User: The target is the C-terminal part of a bacterial transcriptional regulatory protein: MQGNPVELTPTEYKLLELFLTHPGQVLSRLQLIEKVQGYAFEGYERTVDSHIKNLRKKLGDSYGEPRYIKTVYGVGYKLAGDSCG

The starting nanobody, numbered sequentially like the target, is: QVQLVESGGGLVQAGGSLRLSCAASGSISSILAMGWYRQAPGKQRELVATIFVLGNTVYADSVKGRFTISRDNAKNTVYLQMNSLKPEDTAVYYCRHEDLDGLILIHYWGQGTQVTVSS

Computed backbone of the complex, before any changes:
């Protein structure tokens, strides 16, 4: 195999899918929890940060810049880039 | 498995244009992103441009307005149109491909194509 395979957890997969299907949309931590798990509990917000951290690492953000997922300070996370059509 | 075949590099004078192509072939699953990175001698590899599955794009600040990434989904091919080239654009350009097969995320790199911009 010439590629570098990395296995995603089911939660990481759902987060990635959510970002890829909502380009340009900033999703709050609570929105991410609700969409991924179907409910939102106070306290799960740190768990989302951990999942995002792990997902970023698996996407190859090893060159020091988040190329897929951006943090929007005080708001949440979004897929990087601009939707220009 | 996927094979990436790069083409279009070469030598060009400053102000000129080049178009890079990267065709993906083989057992292609769900393409999430395709893009280009570059590495000049003595420097770290850096992002040039990425296009995601629904078409949004990311560009390095140094190439915005001069480079355009595009794709042909029918051919699984990504292009980089490079206009107004500068000597600072001299580097080996690498195609990168992100595929998803079930829960397996697979990162592919091309072998690189040299772009040299003379002053």
């Amino acid at each position: 195999m010439q590629g570098n395979p990395v296995e995603l957890t089911p939660t990481e997969y759902k987060l990635l899918e959510l970002f890829l299907t909502h380009p340009g949309q900033v999703l709050s931590r609570l929105q991410l929890i609700e969409k991924v798990q179907g409910y939102a509990f106070e306290g799960y917000e740190r768990t989302v940060d951990s999942h995002i951290k792990n997902l970023r690492k698996k996407l190859g953000d090893s060159y020091g810049e988040p190329r897929y997922i951006k943090t929007v300070y005080g708001v949440g996370y979004k897929l990087a880039g601009d939707s220009c059509g | 498995q996927v094979q990436l075949v790069e083409s279009g590099g070469g030598l060009v004078q400053a102000g000129g244009s080049l178009r890079l192509s990267c065709a993906a072939s083989g057992s292609i699953s769900s393409i999430l992103a395709m893009g280009w990175y570059r590495q000049a001698p003595g420097k770290q590899r850096e992002l040039v441009a990425t296009i995601f599955v629904l078409g949004n794009t990311v560009y390095a600040d140094s190439v915005k307005g001069r480079f355009t990434i595009s794709r042909d989904n029918a051919k699984n091919t990504v292009y980089l149109q490079m206009n107004s080239l500068k000597p600072e654009d001299t580097a080996v350009y690498y195609c990168r491909h992100e595929d998803l097969d079930g829960l397996i995320l697979i990162h592919y790199w091309g072998q690189g194509t040299q772009v040299t911009v003379s002053s």

Reply: All structures and binding effects here are computed predictions, not experimental measurements.

User: What does L103V do in the binder's CDR3?

Reply: Predicted binding is reduced. Leu103 lies against the target's Pro10 and Tyr13. Valine keeps the backbone hydrogen bond to target Leu8 and touches Leu8 and Tyr13, but loses Pro10, suggesting that leucine's longer reach suits this surface.

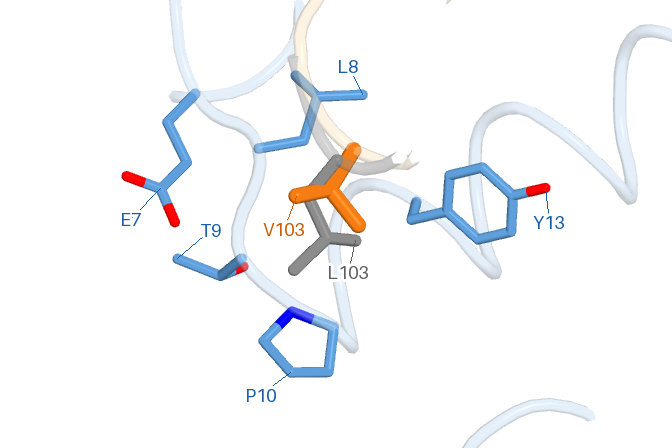
L103V near target Pro10 and Tyr13, with the old side chain gray, the new one orange and target residues blue. Here and below, any dashes link polar atoms that lie close in one sampled model; a bond that most other predictions lack is treated as absent in the text.

User: And L103S/Y108F, both in CDR3?

Reply: The modelled interaction gets weaker. Small, polar Ser103 gives up target Pro10 and Tyr13, while Phe108 keeps Gln2 but loses Gly3. Binder His107 also drops its backbone bond to target Asn4, though Trp109 gains one to Met1.

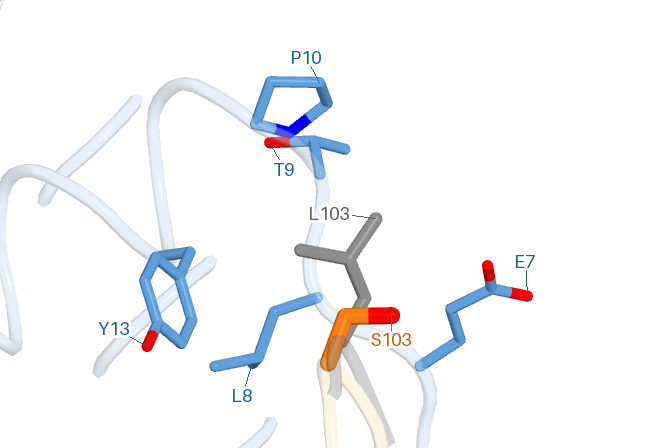
L103S beside target Leu8, Pro10 and Tyr13.

User: What about A33S/F52A/G102P, one swap in each CDR?

Reply: Predicted binding is essentially unchanged, although the pose shifts. Ala52 loses the phenylalanine's contacts with target Leu20, Tyr68 and Leu79, while Ser33 adds hydrogen bonds to Arg67 and Tyr68. Pro102, like glycine, only grazes Tyr13. Gains and losses may cancel, and the incumbent stays.

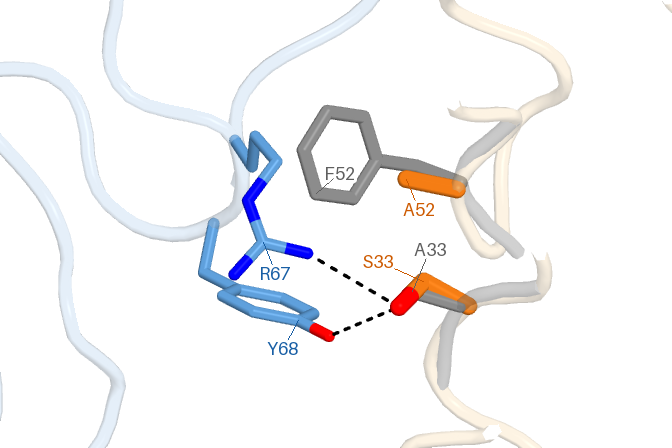
F52A and A33S near target Arg67 and Tyr68, with the old binder laid onto the new pose.

User: How does L54F/L100D fare?

Reply: Predicted binding is greatly reduced, and the complex cannot be placed reliably. In the incumbent, CDR2's Leu54 meets target Thr21 and Pro23, and CDR3's Leu100 meets Tyr13. Extra bulk at the former or charge at the latter could be responsible.

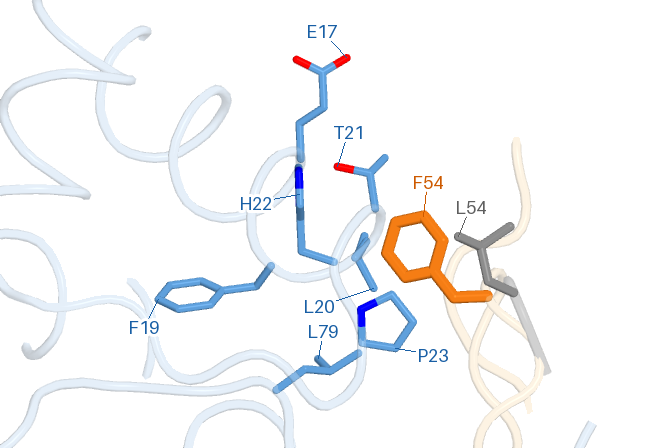
L54F near target Thr21 and Pro23, with the variant laid onto the earlier design's pose.

User: What happens with L103K/Y108S?

Reply: The modelled interaction gets much weaker, with no dependable binding arrangement. Lysine brings charge to the site by target Pro10 and Tyr13, and serine removes the ring beside Gln2 and Gly3. Either could contribute.

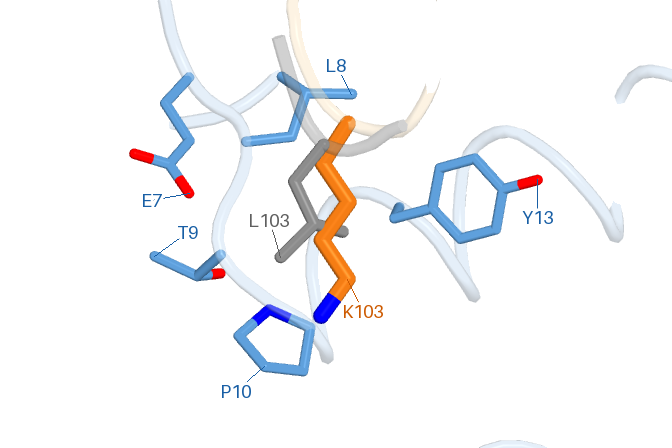
L103K near target Pro10 and Tyr13.

User: And Y108F alone?

Reply: Predicted binding holds steady. Phe108 again keeps target Gln2 and loses Gly3, while nearby contacts reshuffle. The hydroxyl seems dispensable, which points to the serine as the likely problem in L103S/Y108F. The incumbent keeps Tyr108.

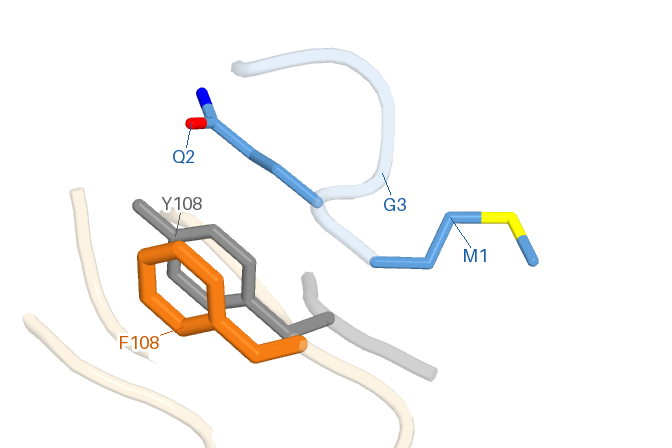
Y108F beside target Met1, Gln2 and Gly3.

User: What does E98L do in CDR3?

Reply: Predicted binding is improved. Glu98 lay against target Tyr68, whereas Leu98 only brushes Leu59. However, the binder's Tyr37 and Arg96 now hydrogen-bond to Tyr68, and Arg96 also bonds to Leu59's backbone. Removing a charge from this largely nonpolar patch may let those neighbors settle in. This variant becomes the incumbent.

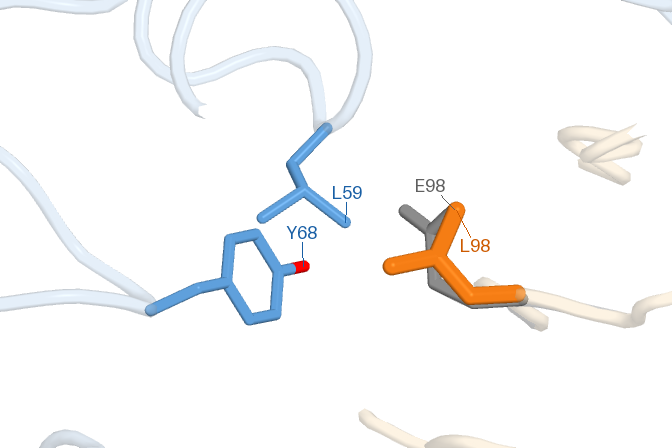
E98L near target Leu59 and Tyr68.

User: What about L103D/L105V on that background?

Reply: This weakens the modelled interaction. Asp103 loses target Tyr13 and sits near Glu7, where like charges probably repel. Val105 keeps the backbone bond to Val6 and touches Leu8 and Leu59, but no longer reaches Lys58.

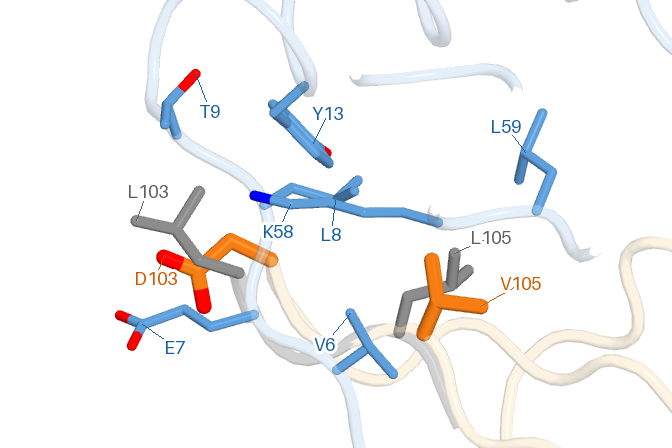
L105V and L103D near target Glu7, Leu8, Tyr13 and Leu59.

User: And N56I/R96Y/L105T?

Reply: Predicted binding falls sharply, leaving no trustworthy pose. The swaps replace Asn56, bonded to target Ala80's backbone; Arg96, bonded to Leu59 and Tyr68; and Leu105, nestled against Leu8 and Leu59. Lost hydrogen bonds and lost nonpolar surface are both plausible causes.

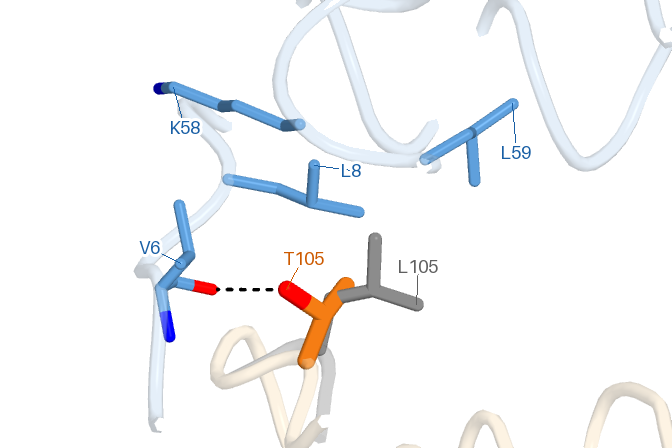
L105T near target Val6, Leu8, Lys58 and Leu59.

User: How does F52Y/L103K compare?

Reply: Predicted binding is reduced. Tyr52 still meets target Tyr68 and Leu79, and Lys103 retains Tyr13 and the Leu8 backbone bond. Only binder Val53's contact with Leu20 disappears, so the contacts explain little. Added polarity at nonpolar sites may be the cost.

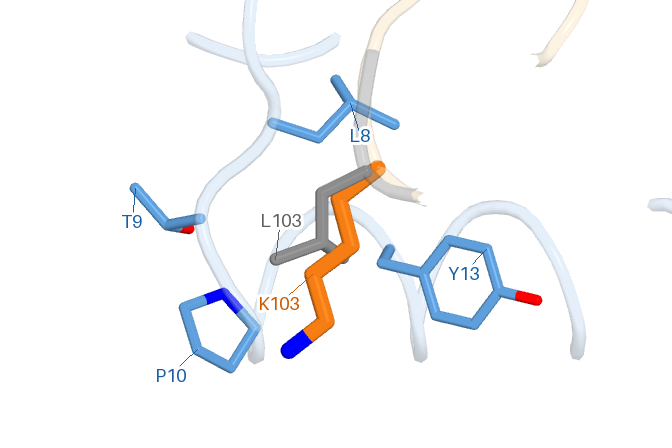
L103K beside target Leu8 and Tyr13.

User: What about V53M/T57R in CDR2?

Reply: The modelled interaction is about as strong as before. Met53 touches target Leu20 as valine did, and Arg57 keeps the backbone bond to Asp82, which needs no particular side chain. Neither swap is carried forward.

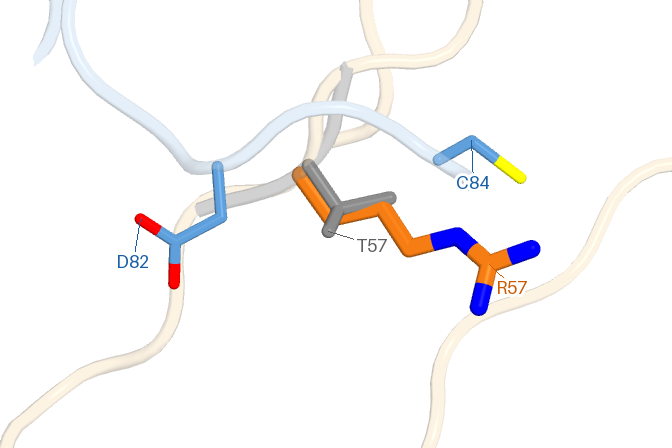
T57R near target Asp82 and Cys84.

User: And A33E/L105Y?

Reply: Predicted binding is greatly reduced, and the binder's placement becomes uncertain. Ala33 has no lasting target contact in the incumbent, while Leu105 fits against target Leu8, Lys58 and Leu59. The new charge or tyrosine's polar tip may be poorly accommodated.

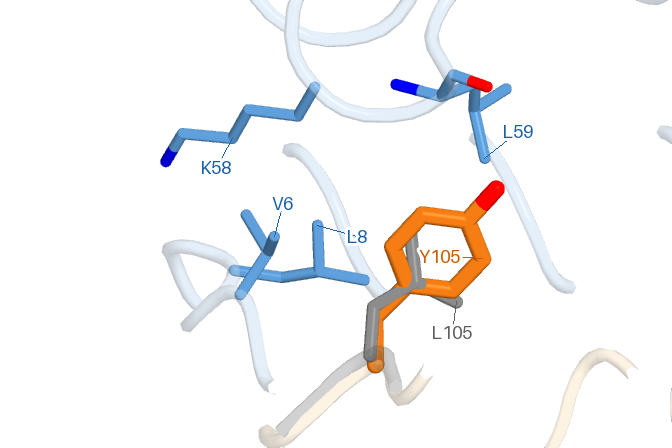
L105Y near target Leu8, Lys58 and Leu59.

User: What does L103N/L105F do?

Reply: The modelled interaction gets weaker. Asn103 hydrogen-bonds to target Glu7 and Leu8 but loses Tyr13. Phe105 reaches further, adding Leu16 and Leu55, yet CDR2 loses its contacts with Thr21 and Pro23. The additions apparently fail to offset the losses.

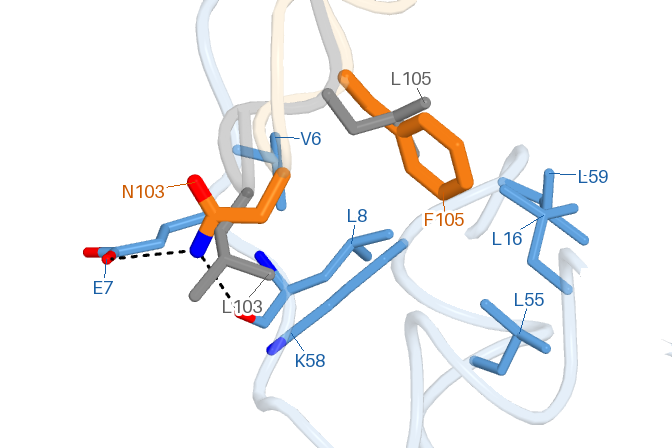
L105F and L103N near target Glu7, Leu16, Leu55 and Leu59.

User: What about L32I/V58L, in CDR1 and CDR2?

Reply: The modelled interaction gets stronger. Ile32 keeps leucine's contacts with the target's helical Leu16 and Leu20, while Leu58 extends from Ala80 to Gly81. The longer side chain may fit that loop better, though neither swap is isolated. Both enter the incumbent.

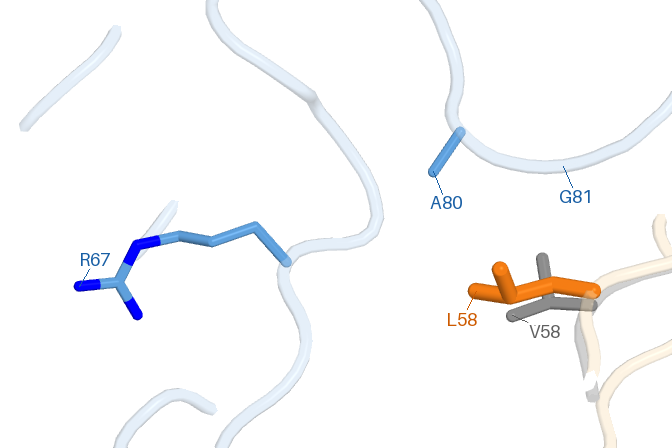
V58L near target Arg67, Ala80 and Gly81.

User: And I104L in CDR3?

Reply: Predicted binding hardly moves. Leu104 keeps target Glu7 and loses Pro5, suggesting that the exact branching matters little here. Ile104 stays.

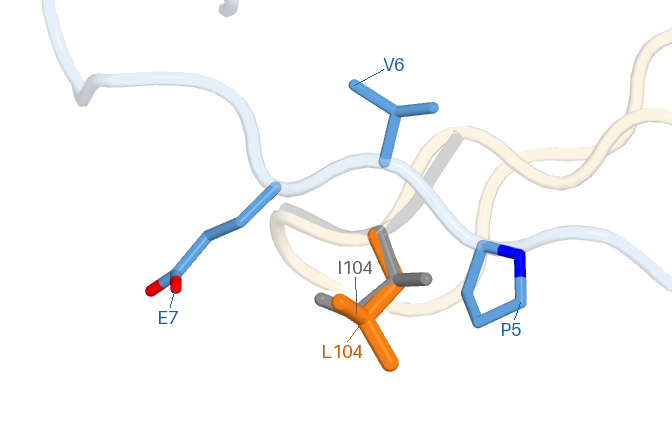
I104L beside target Pro5, Val6 and Glu7.

User: How does N56Y fare in CDR2?

Reply: Predicted binding is unchanged. Asn56 touches target Pro23 and Ser83; tyrosine also covers Gly24 and Leu79 through Asp82, and hydrogen-bonds to Gly81's backbone. The contacts do not explain why this brings no gain. Asn56 stays.

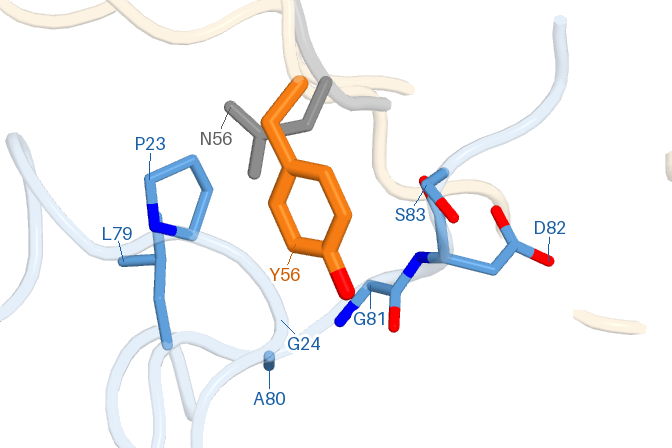
N56Y near target Pro23, Gly24 and Leu79 through Ser83.

User: What about T57I/D99Q/I106T?

Reply: Predicted binding is improved. Ile57 keeps the backbone bond to target Asp82 and adds Gly85. Thr106 touches Asn4 and Pro5 as well as Gly3, while position 99 makes no consistent contact before or after. A closer fit at the target's termini may help, but credit cannot be divided. All these swaps join the incumbent.

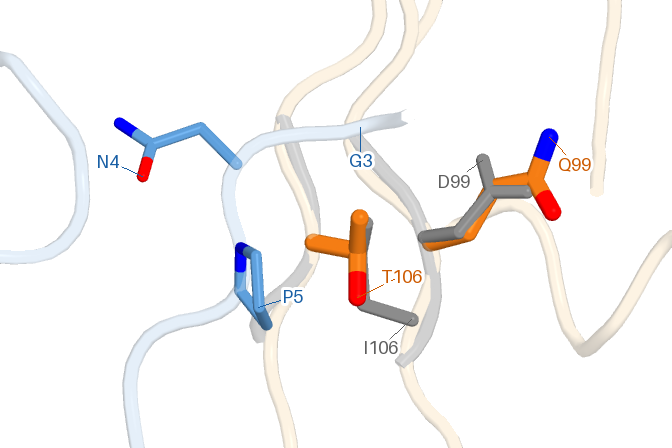
I106T and D99Q, shown with target Gly3, Asn4 and Pro5.

User: And I28L in CDR1?

Reply: The modelled interaction stays much the same, probably because neither residue engages the target steadily. The incumbent keeps Ile28.

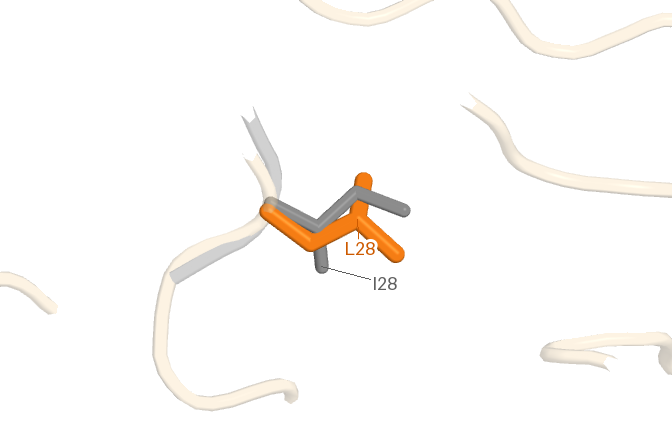
I28L, with no target residue close enough to be drawn.

User: What does M34E/I57T/H107T do?

Reply: Predicted binding is about level, so the incumbent stands. Position 34 has no steady target contact either way, and Thr57 loses target Gly85. Thr107 gives up histidine's hydrogen bond to Lys58's backbone and its contact with Leu59. The backbone bonds to Asp82 and Asn4 survive, perhaps explaining the tolerance.

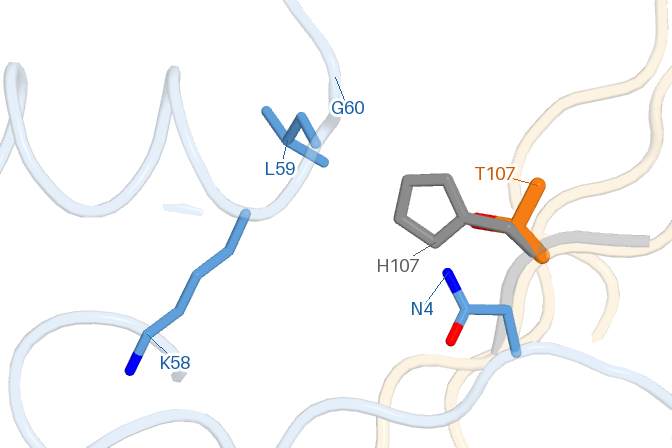
H107T near target Asn4, Lys58 and Leu59.

User: Which design is best overall?

Reply: The one carrying L32I/T57I/V58L/E98L/D99Q/I106T. Its predicted binding is greatly improved over the start, and its interface is modelled with confidence: QVQLVESGGGLVQAGGSLRLSCAASGSISSIIAMGWYRQAPGKQRELVATIFVLGNILYADSVKGRFTISRDNAKNTVYLQMNSLKPEDTAVYYCRHLQLDGLILTHYWGQGTQVTVSS

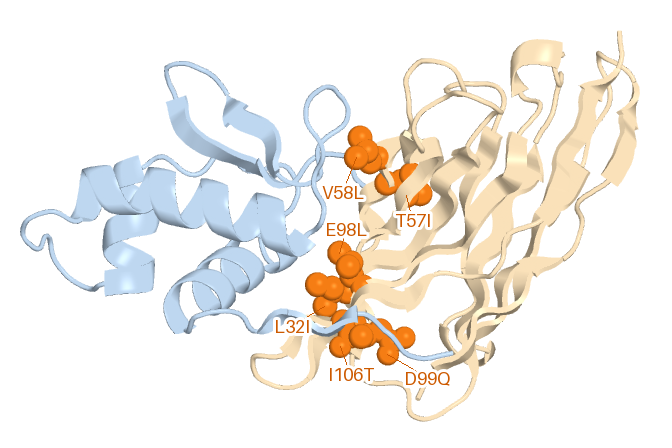
The whole final complex, target pale blue and binder pale orange, with side chains that differ from the start as orange spheres.

User: What does this target want from a binder?

Reply: The predictions favor a CDR3 that runs along the target's N-terminal stretch, with binder positions 103, 105 and 107 making backbone bonds to Leu8, Val6 and Asn4. Leucine is preferred at 103, against target Tyr13, and at 105, against Leu8 and Leu59. Every variant replacing either has reduced predicted binding, although 105 never changes alone.

Around target Tyr68, they favor nonpolar Leu98 on the binder, with Tyr37, Thr50 and Arg96 supplying hydrogen bonds. Hydrophobic side chains cover the other patches: binder Ile32 and Val53 at target Leu20, Phe52 at Tyr68 and Leu79, Leu54 at Thr21 and Pro23, Leu58 at Ala80 and Gly81, and Leu100 at Tyr13. Position 57 adds a backbone bond to Asp82, and small Thr106 fits by Gly3 through Pro5.

Binder positions 28, 56, 104 and 108 tolerate the individual swaps tried. The predictions argue against smaller, polar or charged residues at 103, including an acid near target Glu7, and, less certainly, against charge at 33 or 100 and extra bulk at 54 or 105. More contacts alone do not ensure stronger predicted binding.